# Mutating a minibinder against a bacterial 6-O-methylguanine DNA methyltransferase

The starting design is a helical minibinder of 88 residues that lays its second helix across the target, a bacterial 6-O-methylguanine DNA methyltransferase.

Target sequence: MEEGLYERIYEVIRQIPRGRVATYGQIAALVGPPCGGRTVGYALAALGRRLDGPPVPWQRVINAQGKVSTGPNQQRLLEEEGVVFDEAGRTDLQRFGWPGPDPAWAAAHGCGAPPPAEPPGAESPQLRLF

Starting design: SKRERWKRITRAILKEVEENSKDPKIEQVTFRIMVLFNLDDISDEDFIENLIIMLEILIALLRGLGTPIGEKNARQLEAVLKSVKASQ

A model of the two together, with the target as the first chain:
Amino acid sequence: MEEGLYERIYEVIRQIPRGRVATYGQIAALVGPPCGGRTVGYALAALGRRLDGPPVPWQRVINAQGKVSTGPNQQRLLEEEGVVFDEAGRTDLQRFGWPGPDPAWAAAHGCGAPPPAEPPGAESPQLRLF
Amino acid sequence: SKRERWKRITRAILKEVEENSKDPKIEQVTFRIMVLFNLDDISDEDFIENLIIMLEILIALLRGLGTPIGEKNARQLEAVLKSVKASQ
């Protein structure tokens, strides 16, 4: 059921602290297979059909290149939280990347292992969203 | 395609919206629209249904600002919305 999966995605995203970021793939790995980065994207697109639910810090989810993919307002919000972006619009995922949820929270919610680090590769701009 | 035309026009309007508003609800909805536009394998039916919902919300928020630029952007988005609805 997509609604239960989306709520699980939102709960994981809520754990990202202010001033930290997570990639779509990192969120998907914590939720667990078969959830992929695209599924996280679908959940974020569906976020807040009503704008009055518990807040989800959507701005803290960025792509695997360390960039926002949605426009300058997402970057501005992260900069207000203390995240730094370089001239190319990339943040340092080693410095600002979320290390993952509190281990007790993760165990209580059945979270999977974080994804392994992957080297950057040549990709089309659309494939780089996630 | 109709989908790519809607994306191109809407992105241009959203750039102006983002330049002129920092309202948190508007920022969330513009973010959601941009995420939708990046979902390459979404069906046309799901794309259209989600775009209609988000445009209606955004138009209402922009009009709620009570500013001339908000009304201008709302009218521009209404034209897109009418085109999207007409495709059904």
């Amino acid at each position: 059921m997509e609604e239960g999966l989306y709520e699980r995605i939102y709960e994981v995203i809520r754990q990202i602290p202010r001033g930290r970021v997570a990639t779509y793939g990192q969120i998907a790995a914590l939720v667990g297979p078969p959830c992929g980065g695209r599924t996280v994207g679908y959940a974020l697109a569906a976020l807040g059909r009503r704008l009055d639910g518990p807040p989800v810090p959507w701005q803290r989810v960025i792509n695997a290149q360390g960039k926002v993919s949605t426009g300058p307002n997402q970057q501005r919000l992260l900069e207000e939280e203390g995240v730094v972006f370089d001239e190319a619009g990339r943040t340092d995922l080693q410095r600002f990347g979320w290390p993952g949820p509190d281990p007790a929270w993760a165990a209580a919610h059945g979270c999977g292992a974080p994804p392994p680090a992957e080297p950057p590769g040549a990709e089309s701009p659309q494939l780089r969203l996630f | 395609s109709k989908r790519e035309r809607w994306k191109r026009i809407t992105r241009a309007i959203l750039k102006e919206v983002e330049e002129n508003s920092k309202d948190p609800k508007i920022e969330q909805v513009t973010f959601r629209i941009m995420v939708l536009f990046n979902l390459d394998d979404i069906s046309d039916e799901d794309f259209i249904e989600n775009l209609i919902i988000m445009l209606e919300i955004l138009i209402a928020l922009l009009r709620g600002l009570g500013t001339p630029i908000g009304e201008k952007n709302a009218r521009q988005l209404e034209a897109v919305l009418k085109s999207v609805k007409a495709s059904q």

Helix 2 meets the target's G41, L44, A45, L47, W58 and T70. The loop after it reaches target R38 and Y42, while helix 1 and its following loop lie near target N73 and R76.

All structures and effects here are computed predictions, with nothing measured in a laboratory. Each variant mutates the template, meaning the best binder design so far.

## 1. E18->R/Q28->M

Binder E18 rests on target N73, and binder Q28 on target W58. What happens when both change?

Result: A large predicted loss, with no reliable pose. Arginine may be repelled by target R76, or glutamine's amide may be missed; the pair cannot separate these possibilities.

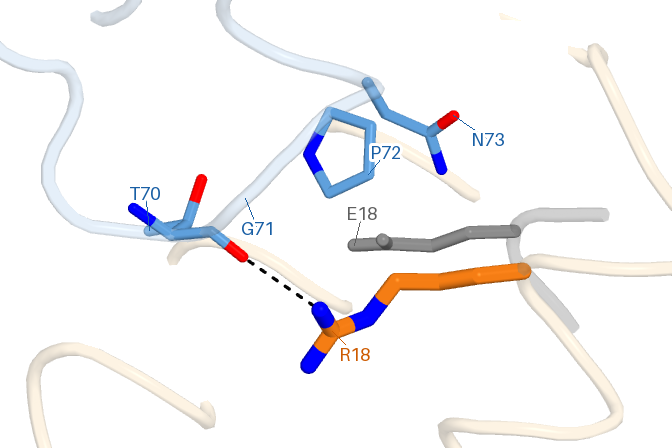
E18->R near target T70, P72 and N73, with the old side chain gray, the new one orange and target residues blue. Dashes in these pictures mark polar contacts in a single prediction; a bond that most other predictions lack is treated as absent in the text.

## 2. K22->R

Binder K22, in a loop, lies against the similarly charged target R76. How does arginine compare?

Result: This variant is a better predicted binder and becomes the template. R22 still touches target R76 and adds a salt bridge to target E80, probably thanks to its longer reach.

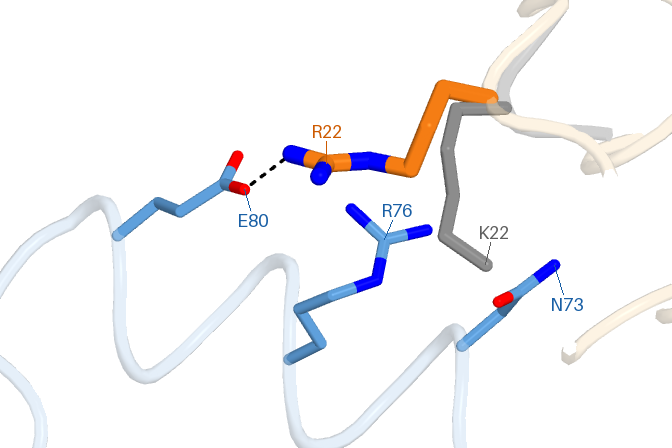
K22->R with target N73, R76 and E80.

## 3. F31->N

Binder F31, on helix 2, sits among target L44, W58, T70 and Q74. What does a small amide do there?

Result: It is predicted to be severely damaging, and no dependable pose emerges. Asparagine probably cannot replace the ring's broad nonpolar contact.

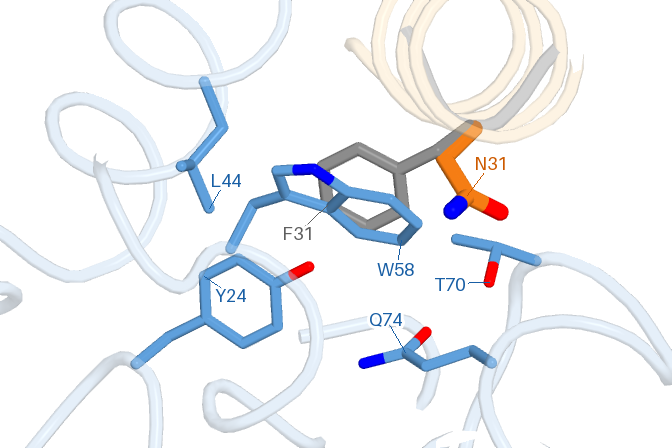
F31->N laid onto the earlier design's pose, among target L44, W58, T70 and Q74.

## 4. M34->R

One turn along, binder M34 leans on target T70. What if it carries a charge?

Result: The mutation is expected to reduce affinity. R34 still meets T70, but binder F31 loses target Q74, suggesting that arginine disturbs the neighbouring packing.

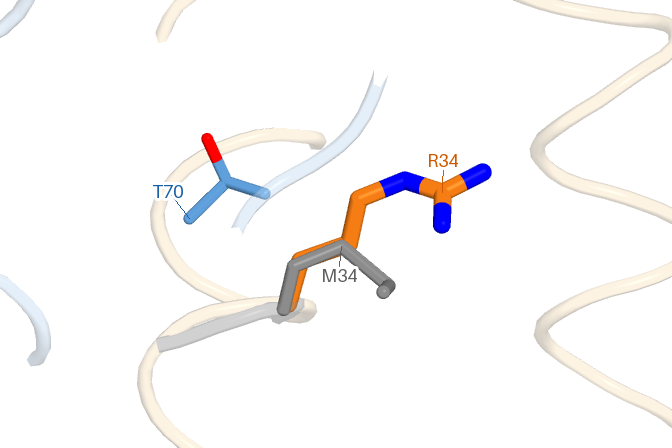
M34->R beside target T70.

## 5. N50->Q

Binder N50, on helix 3, has no lasting target contact. Does a longer amide matter?

Result: The variant is a poorer predicted binder. Q50 also lacks a steady partner, while binder D40 gains contact with target L129. These contacts do not explain the loss.

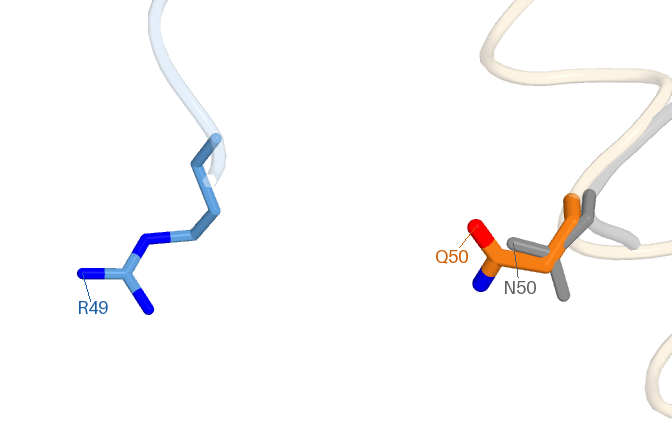
N50->Q near target R49.

## 6. F31->S/M54->Y

Binder F31 touches target L44, W58, T70 and Q74, and binder M54, on helix 3, touches target A45. What comes of removing one ring and adding another?

Result: The pair is predicted to be strongly deleterious, leaving the binder's placement uncertain. Losing phenylalanine is a likely cause, given variant 3, though tyrosine may contribute.

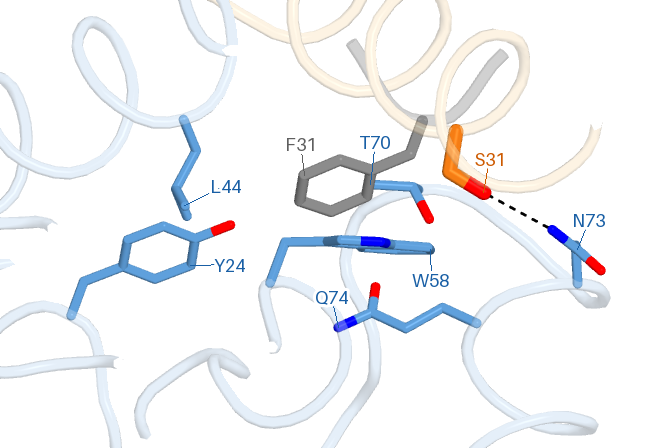
F31->S among target L44, W58, T70 and Q74.

## 7. E27->G/R32->L

On helix 2, binder E27 touches target W58 and pairs with target R76. Binder R32 lies on target A45 and L47, hydrogen bonding to the A45 backbone. What follows when both charges go?

Result: Affinity is expected to fall sharply. G27 only grazes W58, L32 meets target L44, L47 and G48, and binder K25 gains target L51. The new contacts apparently cannot repay the lost polar bonds, and glycine may loosen the helix.

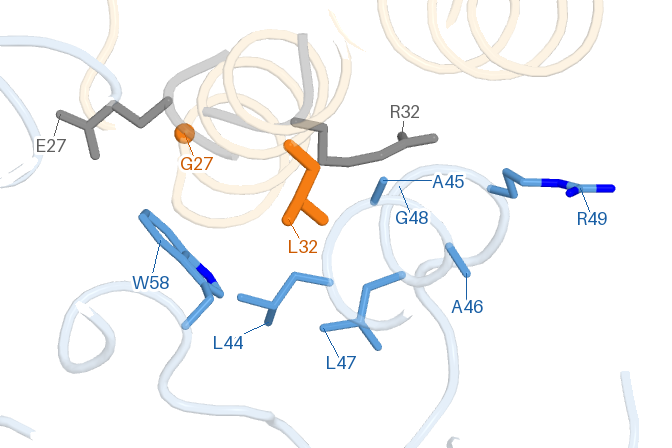
E27->G/R32->L with target L44, A45, L47, G48 and W58.

## 8. K15->A/N50->Q

Neither binder K15, on helix 1, nor N50 steadily touches the target. What does changing both do?

Result: It is predicted to be neutral, and the template stays. Neither new residue finds a partner. Alanine, which favors helices, may offset the cost of N50->Q, but the contacts offer no explanation.

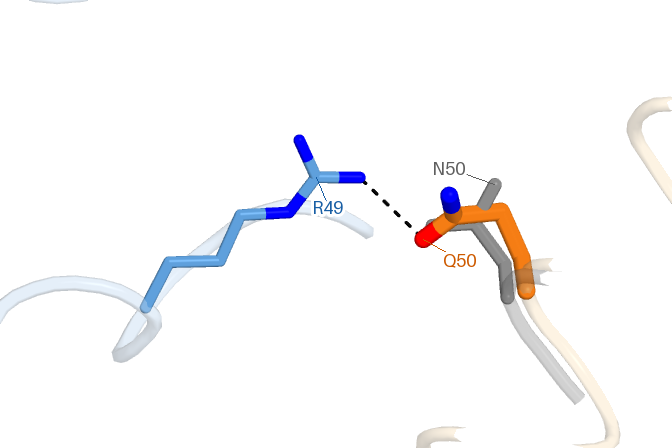
N50->Q beside target R49.

## 9. F31->A/R32->E

Binder F31 contacts target L44, W58, T70 and Q74, while binder R32 bonds to the target's A45 backbone. How do alanine and glutamate fare?

Result: They make a far poorer predicted binder. A31 keeps only W58 and T70. E32 bonds to the target's G48 backbone instead, and binder N38 loses a hydrogen bond to target S69. The missing ring probably matters, although the charge reversal may too.

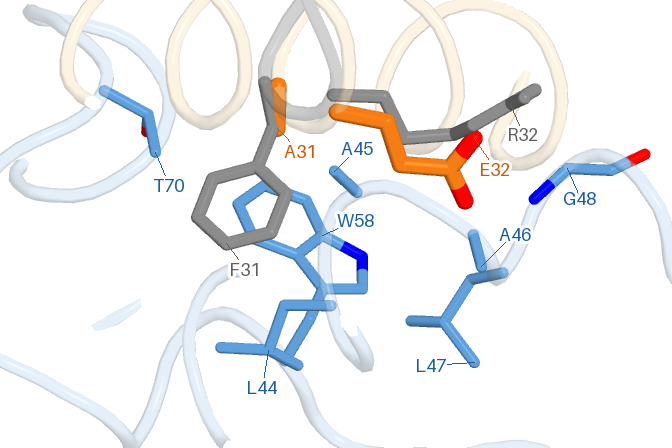
F31->A/R32->E among target L44, A45, G48, W58 and T70.

## 10. E27->L/N38->M

Binder E27 forms a salt bridge with target R76, and binder N38, ending helix 2, hydrogen bonds to target S69. What if both turn nonpolar?

Result: The predicted loss is large. L27 touches target W58 and N73, and M38 touches target S69 and L129, but both polar bonds vanish. Binder L39 and M54 also shed contacts, perhaps reflecting a shifted fit.

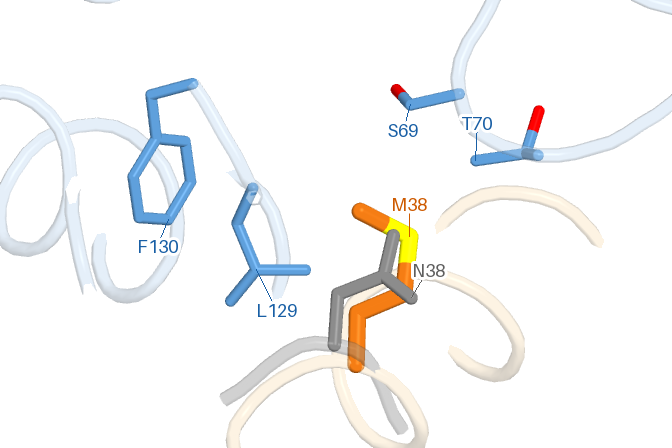
N38->M with target S69, L129 and F130.

## 11. N38->E

What happens when binder N38, bonded to target S69, becomes an acid?

Result: The mutation is predicted to be highly damaging, and no trustworthy pose results. The longer, charged side chain may fit poorly where this template holds it.

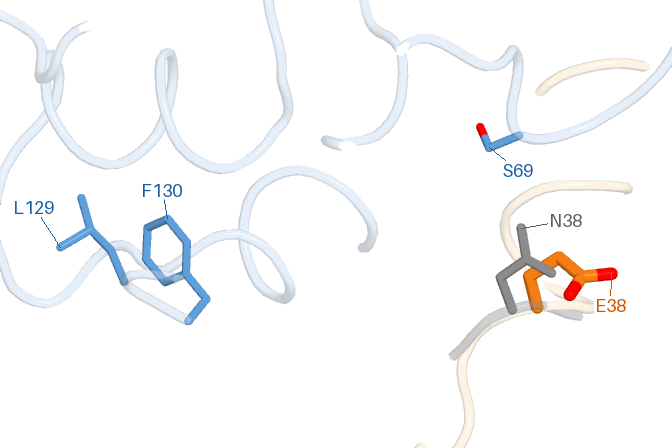
N38->E near target S69, L129 and F130.

## 12. F31->I/N50->Q

Binder F31 nestles against target L44 and W58, whereas binder N50 has no steady partner. How does a branched hydrophobic residue do alongside the longer amide?

Result: This is a much poorer predicted binder, without a settled pose. N50->Q alone costs less, suggesting that position 31 needs the ring's size and shape as well as its hydrophobicity.

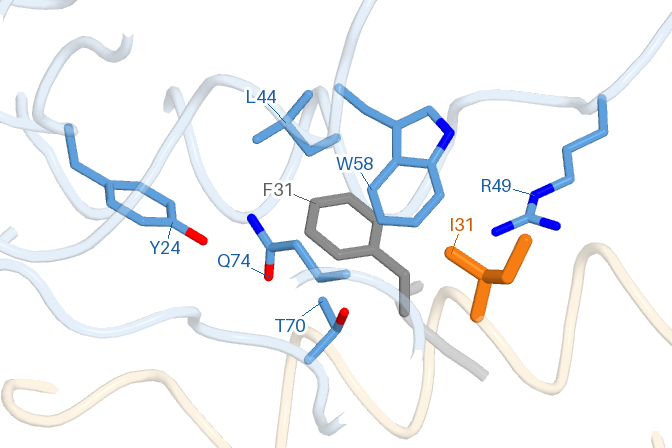
F31->I among target L44, W58, T70 and Q74.

## 13. Q28->I

Binder Q28, on helix 2, lies against target L47 and W58. What does isoleucine do beside these nonpolar neighbours?

Result: It is expected to reduce affinity greatly. I28 keeps both contacts, but binder F31 loses target Q74 and binder R32 loses target L47. Branching near the backbone may nudge the helix out of place.

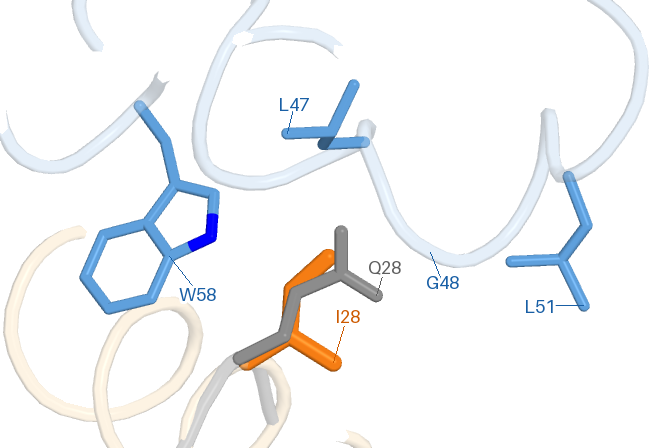
Q28->I with target L47, G48, L51 and W58.

## 14. R32->G/N38->E

Binder R32 bonds to the target's A45 backbone, and binder N38 to target S69. What is the effect of replacing both?

Result: A large predicted gain, and this variant becomes the template. G32 and E38 only brush the target, but binder Q28 now hydrogen bonds to the backbone of target L47 and R50 and touches target L51. Only R32->G separates this from variant 11, so glycine makes that difference, plausibly by letting helix 2 settle closer. Whether E38 helps is unknown.

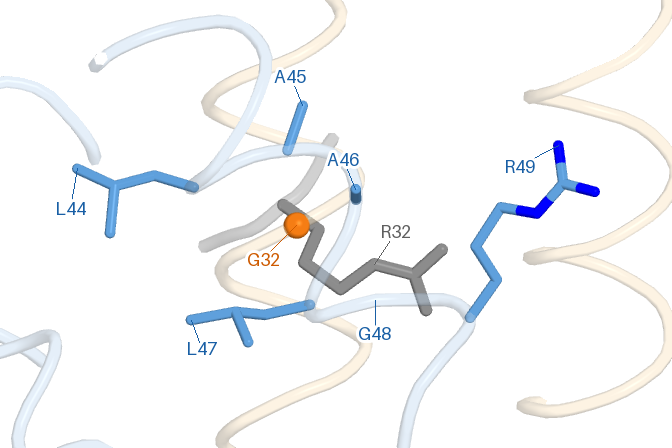
R32->G facing target L44, A45, L47 and G48.

## 15. N50->S

In the new template, binder N50 hydrogen bonds to target R49. What does the shorter serine do?

Result: The change is predicted to be tolerated but is not kept. S50 scarcely reaches R49, so that bond seems to add little.

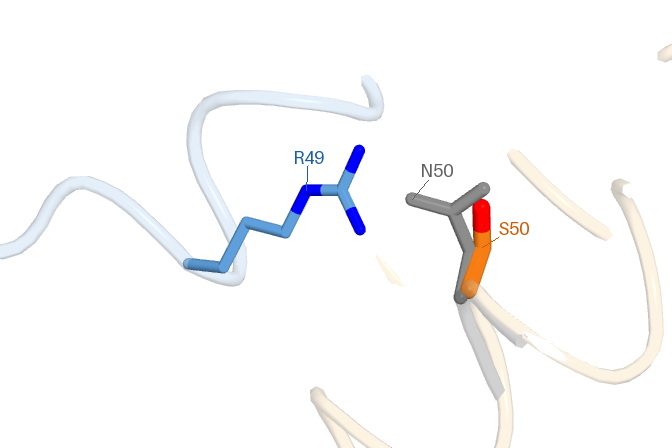
N50->S beside target R49.

## 16. E18->W

Binder E18, on helix 1, rests on target N73. How does a bulky ring compare?

Result: Predicted affinity is about unchanged, and the template stays. W18 keeps N73, and its backbone bonds to target R76. This site may be too peripheral to reward bulk.

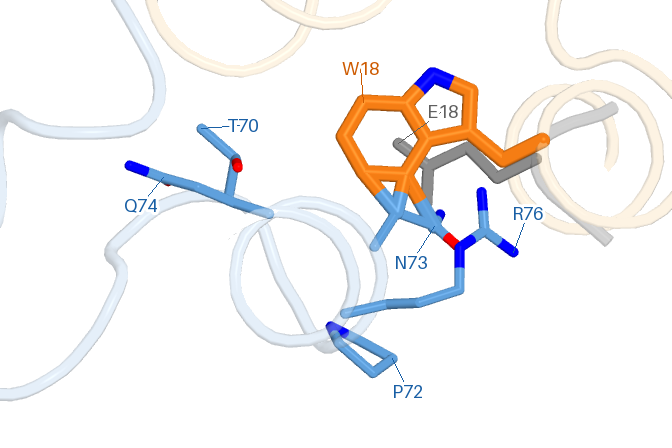
E18->W near target P72, N73 and R76.

## 17. I42->F

Binder I42, in a loop, touches target Y42 and bonds to it through the binder backbone. What if ring meets ring?

Result: The mutation is predicted to be neutral and is left behind. F42 touches Y42 without the hydrogen bond, and binder V35 and D41 lose some packing. Aromatic contact may just balance these losses.

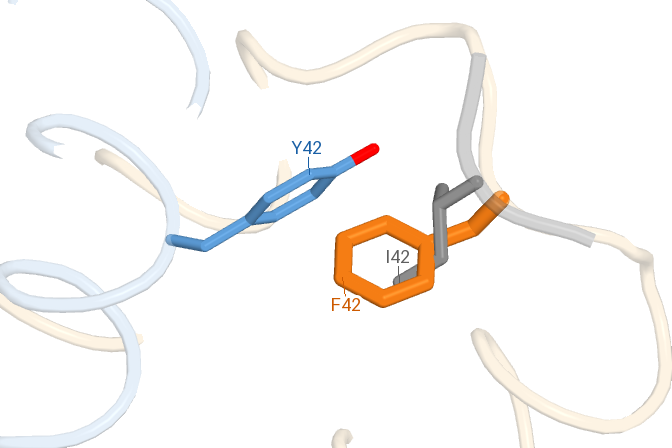
I42->F against target Y42.

## 18. E18->Y/D40->K

Binder E18 touches target N73, and the binder's loop residue D40 forms a salt bridge with target R38. What happens without these acids?

Result: No clear predicted change, so the template stands. Y18 adds target P72 and a backbone bond to target R76. K40 hardly meets the target, and the loop's hydrogen bonds to target Y42 disappear. Gains and losses may cancel, or both may be minor.

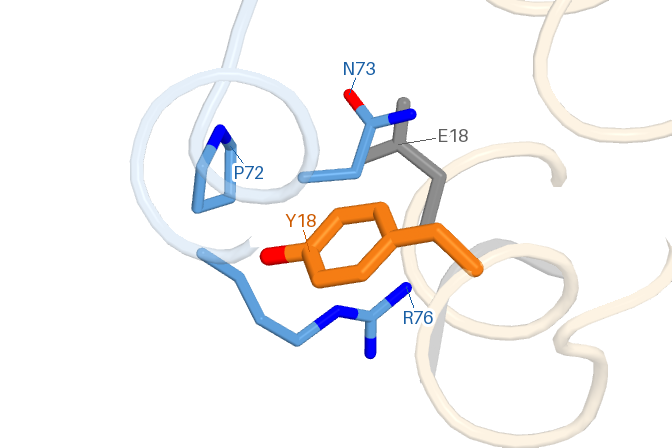
E18->Y with target P72, N73 and R76.

## 19. G32->Y/E38->I

Binder G32 skims target L44, A45 and G48, and binder E38 skims target S69 and F130. What do large hydrophobic side chains do here?

Result: The pair is predicted to be deleterious. Y32 reaches target L44, L47, G48, L51 and W58, and I38 meets target S69, L129 and F130. However, binder Q28 loses its bonds to the target backbone, perhaps because tyrosine props the helix away.

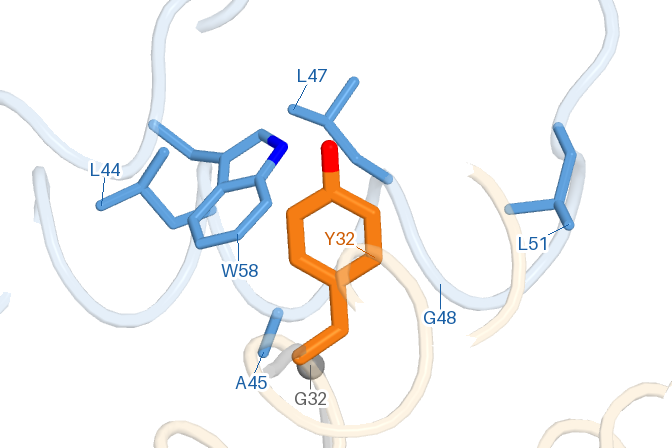
G32->Y among target L44, L47, G48, L51 and W58.

## What does this target want from a binder?

The best design is variant 14, carrying K22->R/R32->G/N38->E. It is a far better predicted binder than the start, with a confidently modelled interface.

Final design: SKRERWKRITRAILKEVEENSRDPKIEQVTFGIMVLFELDDISDEDFIENLIIMLEILIALLRGLGTPIGEKNARQLEAVLKSVKASQ

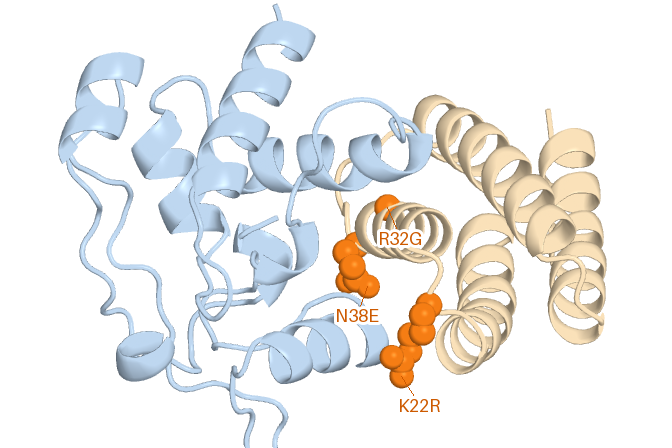
The final complex, with the target pale blue, the binder pale orange and side chains that differ from the start as orange spheres.

The predictions favor an interface carried by binder helix 2. It needs phenylalanine at 31 against target L44, W58 and T70, and glutamine at 28 to reach the target backbone. Glycine at 32, tested only alongside E38, appears to make room for those bonds. Methionine is preferred to arginine at 34, while arginine at loop position 22 reaches target E80. Binder E27 is worth keeping, though it is never mutated alone.

On the final template, binder positions 18, 40, 42 and 50 accept the substitutions tried without predicted benefit. The predictions argue against removing the ring at 31, placing isoleucine at 28, or introducing E38 while R32 remains. They also disfavor filling 32 and 38 together with hydrophobic bulk, even though this adds contacts.